Client: The target is the His-Xaa-Ser system protein HxsD from Labilibaculum: MSNEISQTSFQIKASGDYYTESIISKCIYWLCNKYLVSVSKSNDDFIVDIQKKEDHFIDGEIDQIESKFYQDLNDYKTREMIQEETRSIKDILLVKAFSHGIDINDKLITQILDNAND

The starting design is a 71-residue minibinder: SSRAEQLRFLRDLLKTVEDDERAAKRIAERNRRRAEAGDEGSAELLEEFKEAAREYRSERKLIRALIRELQ

Here is the predicted structure of the unmutated complex.
């Protein structure tokens, strides 16, 4: 790499159909401490441009950033899916508790409405 | 629907919630280890998945209570 242009930026692409802007924002939040990060949209994809503030990327640095970014993407997407599932389960349990003659005390009703521990 | 159908539905839902509670705990543990290794942001994900596990735990308890009422 003696006379090549040193790599000072690279791009990560994430599906705009699968991921939301909120998820992308959470994934890049901590990167902004060390890098210059910008996000744009091209068709259905998020394009995350990550640039070194000084110098070029060292060996393995890009791979580490990509690995962390995709792992965080997967975790935040999973959390989103859990939130949707939990909402659906809460609604189903309310219907079952009220529609089928189950004898429900105030504590159970509170748990259904608040989704909270005792 | 019949009591037997309600019980089967609740038992199937219980298994789903138990499986998802375990998955949330595994992801929380992975992020705890990442945070201990200095990975930025993993503490936030740890707390997110601890909350998810608590939500599933609450649902698990409620489903079990409903099953007990129908038996």
């Amino acid at each position: 790499m003696s006379n090549e242009i040193s790599q000072t930026s690279f791009q990560i692409k994430a599906s705009g159909d699968y991921y939301t802007e909120s998820i992308i924002s959470k994934c890049i939040y901590w990167l902004c401490n060390k890098y210059l990060v910008s996000v744009s949209k091209s068709n259905d994809d998020f394009i995350v441009d990550i640039q070194k503030k000084e110098d070029h990327f060292i060996d393995g640095e890009i791979d580490q950033i990509e690995s962390k970014f995709y792992q965080d993407l997967n975790d935040y997407k999973t959390r989103e899916m859990i939130q949707e599932e939990t909402r659906s389960i809460k609604d189903i349990l309310l219907v079952k508790a009220f529609s089928h003659g189950i004898d429900i005390n105030d504590k159970l009703i509170t748990q259904i409405l608040d989704n909270a521990n005792d | 629907s019949s009591r037997a159908e309600q019980l089967r539905f609740l038992r199937d839902l219980l298994k789903t919630v138990e499986d998802d509670e375990r998955a949330a705990k595994r992801i929380a543990e992975r992020n705890r280890r990442r945070a201990e290794a200095g990975d930025e942001g993993s503490a936030e994900l740890l707390e997110e998945f601890k909350e998810a596990a608590r939500e599933y735990r609450s649902e698990r308890k409620l489903i079990r209570a409903l099953i007990r009422e129908l038996q």

Where does it sit?

Consultant: Its two helices lie along a mostly helical site. One end is polar, with target K68, D72, D75 and R79. The other is more hydrophobic, with target I89, L93, I102 and I112. All structures and binding effects here are model predictions, so experiments might show something different.

Client: Is the E48->W/F49->N variant worse at binding than the start, our incumbent?

Consultant: Yes, it is predicted to be far worse. On binder helix 2, E48 forms a salt bridge with target R79, while F49 lies against target D75, T78, R79 and I82. The swaps remove both that charge and that ring, and the variant has no reliable placement. Their separate effects are unclear.

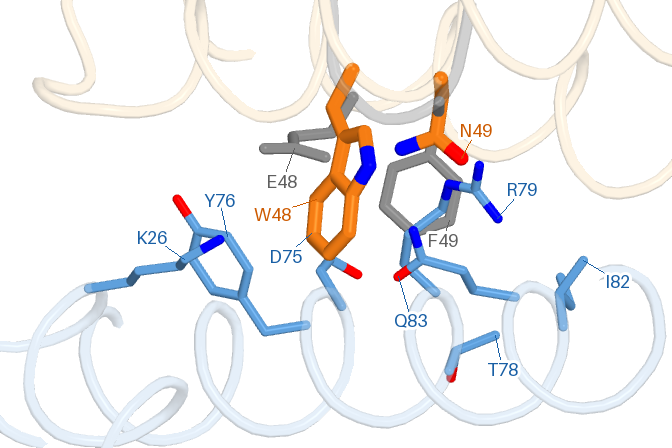
E48->W/F49->N near target D75, T78, R79 and I82, with old side chains gray, new ones orange and target residues blue. Only one of the repeated predictions is pictured each time, with dashes for its possible hydrogen bonds; the text goes by what most predictions agree on, which may be fewer bonds.

Client: Suppose someone swaps in F49->L alone. Is that an upgrade?

Consultant: No, a large predicted downgrade, with no dependable binding arrangement. Leucine is still hydrophobic, which suggests that this patch of target helix needs the breadth of the phenylalanine ring.

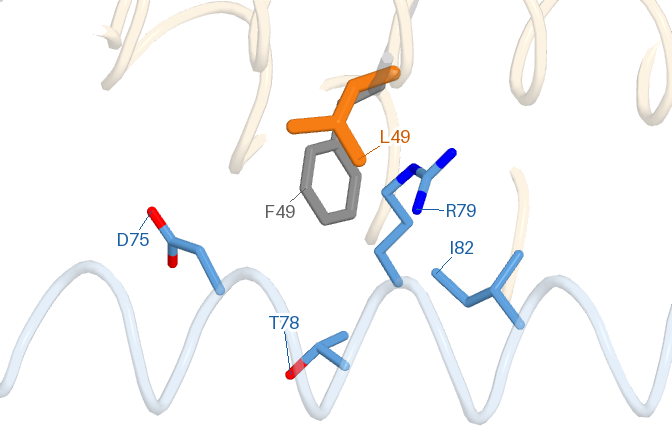
F49->L beside target D75, T78, R79 and I82.

Client: How does binding shift, if at all, with L45->G?

Consultant: Modelled binding shifts sharply downward. L45, early in binder helix 2, nestles against target D72, D75 and Y76. Glycine removes that side chain and tends to loosen helices, either of which could explain why the variant finds no clear position.

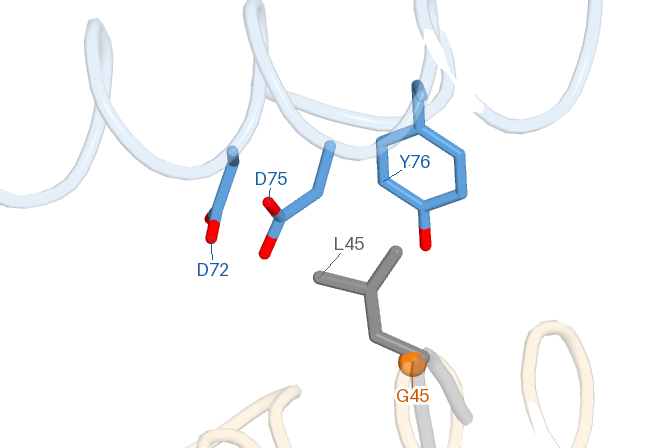
L45->G laid onto the incumbent's pose, beside target D72, D75 and Y76.

Client: What verdict would you give G41->L/E55->D?

Consultant: Very unfavourable; predicted binding falls and the docking is uncertain. G41 in the binder's loop only grazes target W30, while binder E55 pairs with target R79 and touches T86. Leucine may strain the loop, or the shorter aspartate may fall short of the arginine.

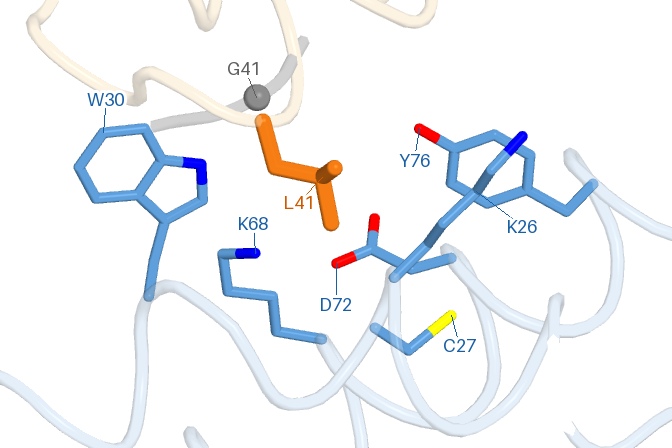
G41->L near target W30, K68, D72 and Y76.

Client: Does L45->F strengthen or weaken the complex?

Consultant: It weakens the modelled complex greatly, leaving no trustworthy pose. Since glycine also fares badly, the spot beside target D72, D75 and Y76 seems to need leucine's size and shape.

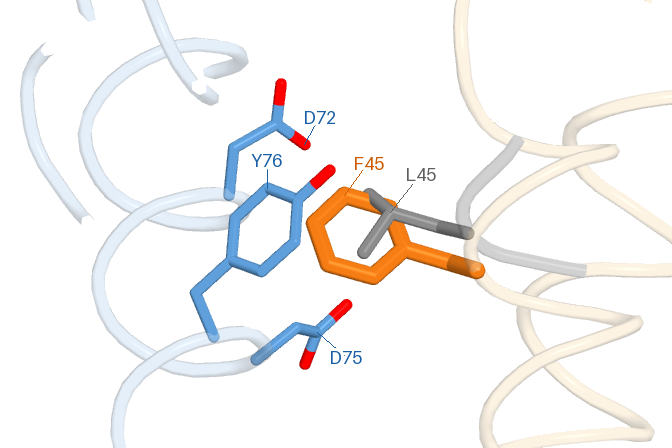
L45->F beside target D72, D75 and Y76.

Client: Does L13->W/N31->H bring stronger binding than the incumbent's?

Consultant: No, predicted binding weakens. On binder helix 1, L13 touches target I89, whereas tryptophan meets L93 and K96 instead. Histidine keeps binder N31's hydrogen bond to target D75, but binder R34 loses its salt bridge to that aspartate. Either bulkier residue could be disturbing the fit.

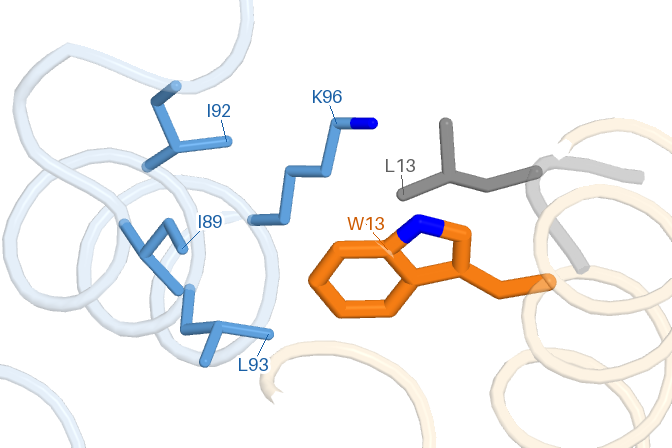
L13->W near target I89, I92, L93 and K96.

Client: Is the L13->A variant worse at binding than the incumbent?

Consultant: Yes, far worse in the prediction. Alanine loses the contact with target I89, and binder I63 and L66 let go of target L93 and I102, respectively. The leucine may help seat both helices at the hydrophobic end.

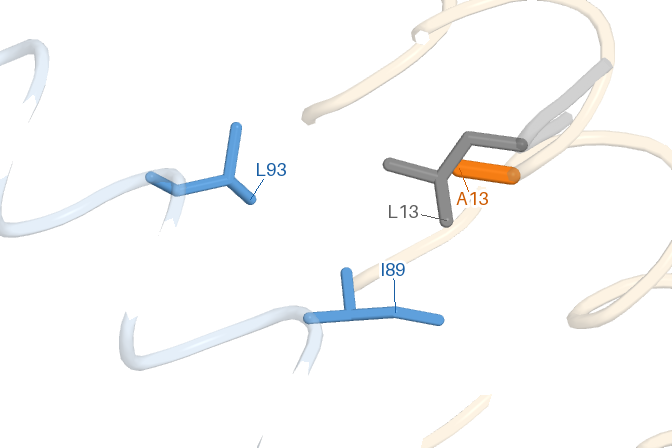
L13->A near target I89 and L93.

Client: Would swapping in R30->M/E51->Q be an upgrade?

Consultant: No, a steep computed downgrade, with no settled placement. In the incumbent, binder R30 pairs with target D75, and binder E51 with target R79. Neutral replacements cannot form those salt bridges, though either loss might dominate.

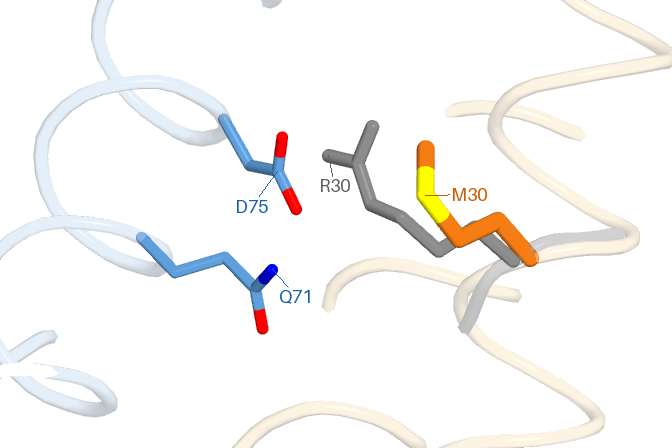
R30->M laid onto the incumbent's pose, near target Q71 and D75.

Client: How does binding shift, if at all, with L13->I/L45->A?

Consultant: It is predicted to drop a long way, and the pose becomes uncertain. Alanine offers less surface to target D72, D75 and Y76, consistent with the other swaps at binder position 45. Isoleucine also reshapes the side chain facing target I89, so it may share the blame.

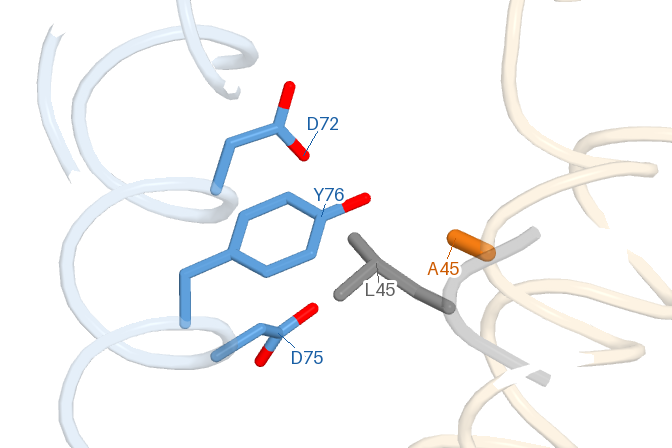
L45->A beside target D72, D75 and Y76.

Client: What is your verdict on Q6->R/R64->E?

Consultant: Unfavourable; expected binding goes down. Binder Q6 only brushes target H100, and arginine makes fuller contact. Binder position 64 has no lasting target contact before or after. These contacts don't explain the decline.

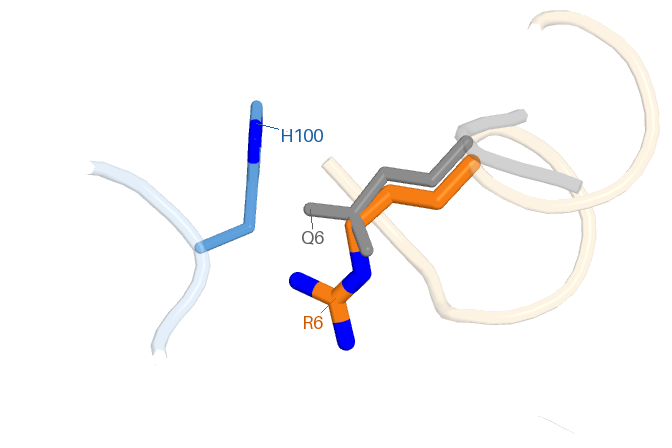
Q6->R beside target H100.

Client: Does N31->E/D39->Y strengthen or weaken the complex?

Consultant: It weakens it severely in the prediction, with no convincing arrangement. Binder N31 hydrogen-bonds to target D75, which a glutamate might repel. D39 in the binder's loop makes a salt bridge with target K68, which tyrosine cannot keep. Both swaps plausibly spoil the charge match.

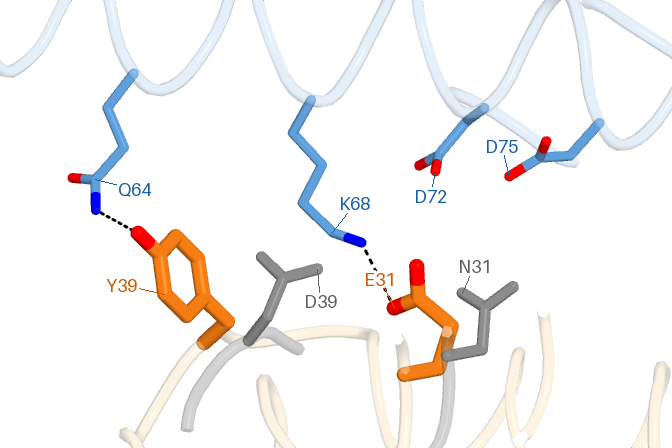
N31->E/D39->Y near target K68, D72 and D75.

Client: Does A52->D bring about stronger binding?

Consultant: No, modelled binding is much weaker. A52 on binder helix 2 sits against target R79 and I82. Aspartate gains a salt bridge to R79 but loses I82, and the binder shifts, breaking contacts with target D72 and Y76. A new charge pair apparently cannot make up for disturbing a close fit.

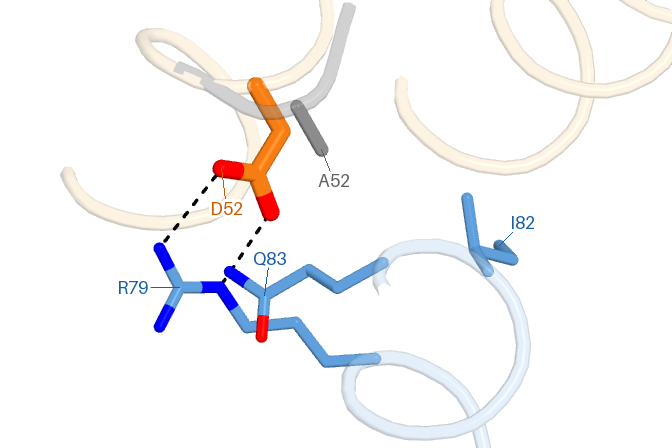
A52->D beside target R79, I82 and Q83.

Client: Is E48->D/E51->N worse at binding than the incumbent?

Consultant: Yes, by a wide predicted margin. Both binder glutamates form salt bridges with target R79. The shorter aspartate merely touches it, the asparagine loses steady contact, and binder E55 also loses its bridge. Reach seems to matter here as well as charge.

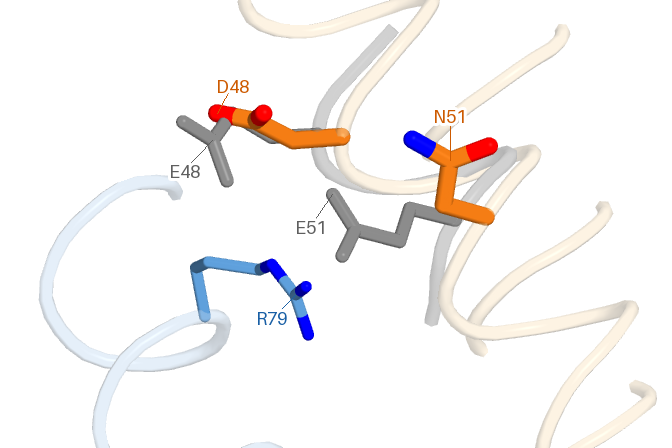
E48->D/E51->N around target R79.

Client: Suppose someone swaps in R34->Q/Y56->Q. Is that an upgrade?

Consultant: Yes, a predicted upgrade, and this becomes the incumbent. Binder R34 bridges to target D72 and D75 but lies near the positive K68. Glutamine gives up those bridges, avoids the like charge and hydrogen-bonds to target Q71. At binder position 56, glutamine keeps tyrosine's contact with target I82 and moves the hydrogen bond from target E85 to T86. Binder helix 1 also gains contacts with target T78 and I82. The amides may let the binder settle better, but neither swap can be credited alone.

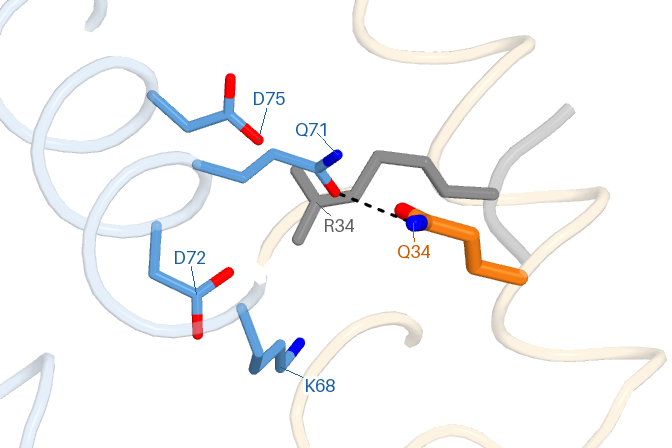
R34->Q near target K68, Q71, D72 and D75.

Client: How does binding shift, if at all, with F49->A on this incumbent?

Consultant: Computed binding shifts far downward. The binder's ring covers target D75, T78 and R79, and alanine holds none of them. As with leucine, the smaller side chain probably leaves that patch poorly covered.

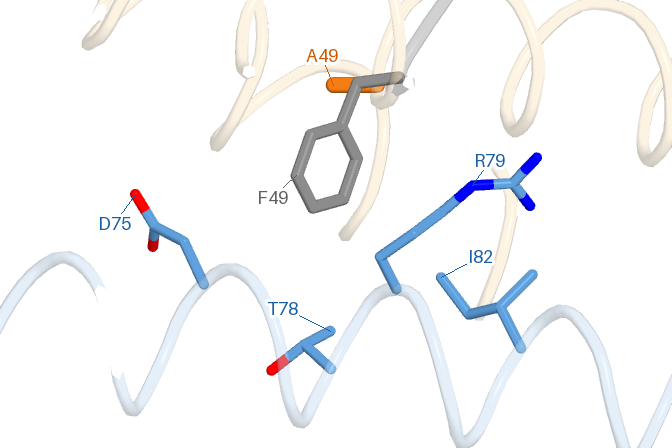
F49->A beside target D75, T78, R79 and I82.

Client: What verdict would you give E69->Q?

Consultant: Neutral; predicted binding is about flat, so the swap is not kept. Near the end of binder helix 2, E69 touches target L108, whereas glutamine hydrogen-bonds to the backbone of target D103. It looks like an even trade.

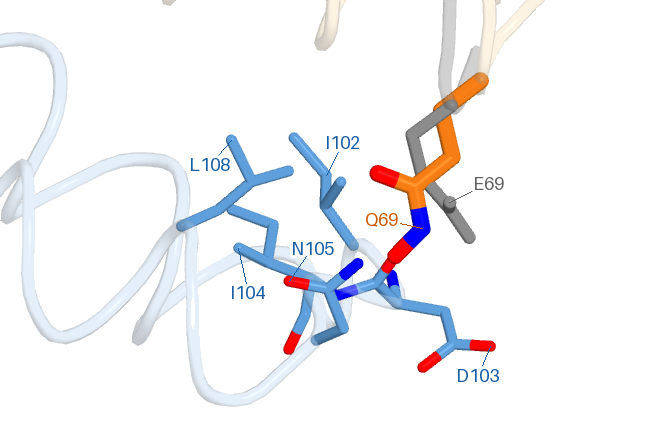
E69->Q near target I102, D103 and L108.

Client: Does L62->F strengthen or weaken the complex?

Consultant: It strengthens the modelled complex and joins the incumbent. L62 on binder helix 2 touches only target I112, while phenylalanine also reaches L93, Q111 and N115. The broader ring probably fills space that leucine leaves open. The binder's N-terminal end also gains contacts with target G101 and I102.

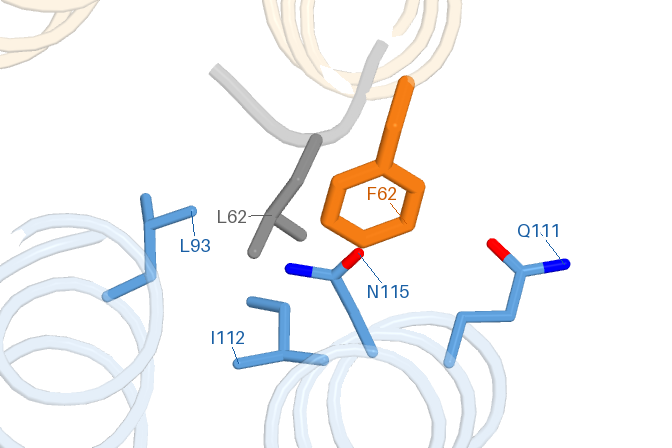
L62->F among target L93, Q111, I112 and N115.

Client: Does R30->D bring stronger binding than the incumbent's?

Consultant: No, binding is expected to weaken. Binder R30 hydrogen-bonds to target Q71 and forms a salt bridge with D75. Aspartate keeps neither, presumably because it is short and carries the same charge as target D75.

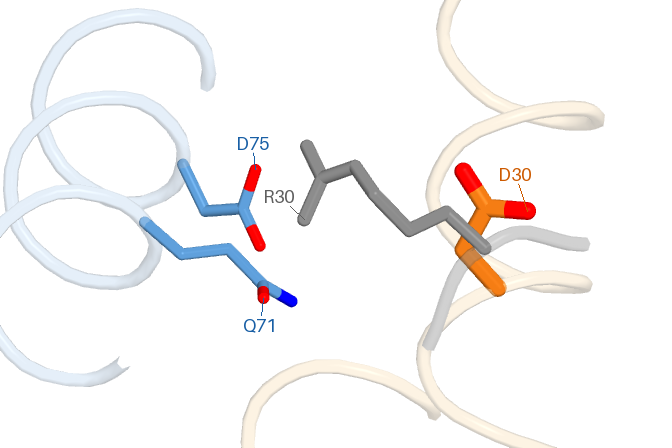
R30->D near target Q71 and D75.

Client: Which design is best overall?

Consultant: The one carrying R34->Q/Y56->Q/L62->F, predicted to bind far better than the start, with a confidently modelled interface: SSRAEQLRFLRDLLKTVEDDERAAKRIAERNRRQAEAGDEGSAELLEEFKEAAREQRSERKFIRALIRELQ

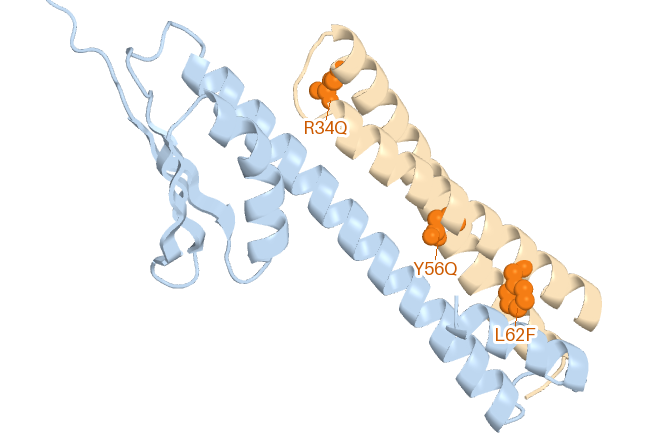
The final complex, with the target pale blue, the binder pale orange and the side chains from R34->Q/Y56->Q/L62->F as orange spheres.

Client: So what does this target want from a binder?

Consultant: The predictions favor hydrophobic side chains sized to each spot. On the binder, that means L45 against target D72, D75 and Y76, the F49 ring over target T78 and R79, and a small A52 beside target R79. At the hydrophobic end, they favor binder L13 by target I89 and L93, and the larger F62 between target L93 and I112.

Around those, they favor matched polar groups: binder R30 and N31 facing target D75, binder D39 facing target K68, and long glutamates at binder 48 and 55 facing target R79. Glutamines at binder 34 and 56 are favored as a pair. Apart from R30, these polar preferences rest on combined swaps and are less certain. Binder position 69 accepts glutamate or glutamine.

The predictions argue against shrinking binder L13 or F49, making L45 much smaller or bulkier, putting aspartate at 30 or 52, and shortening the glutamates around target R79.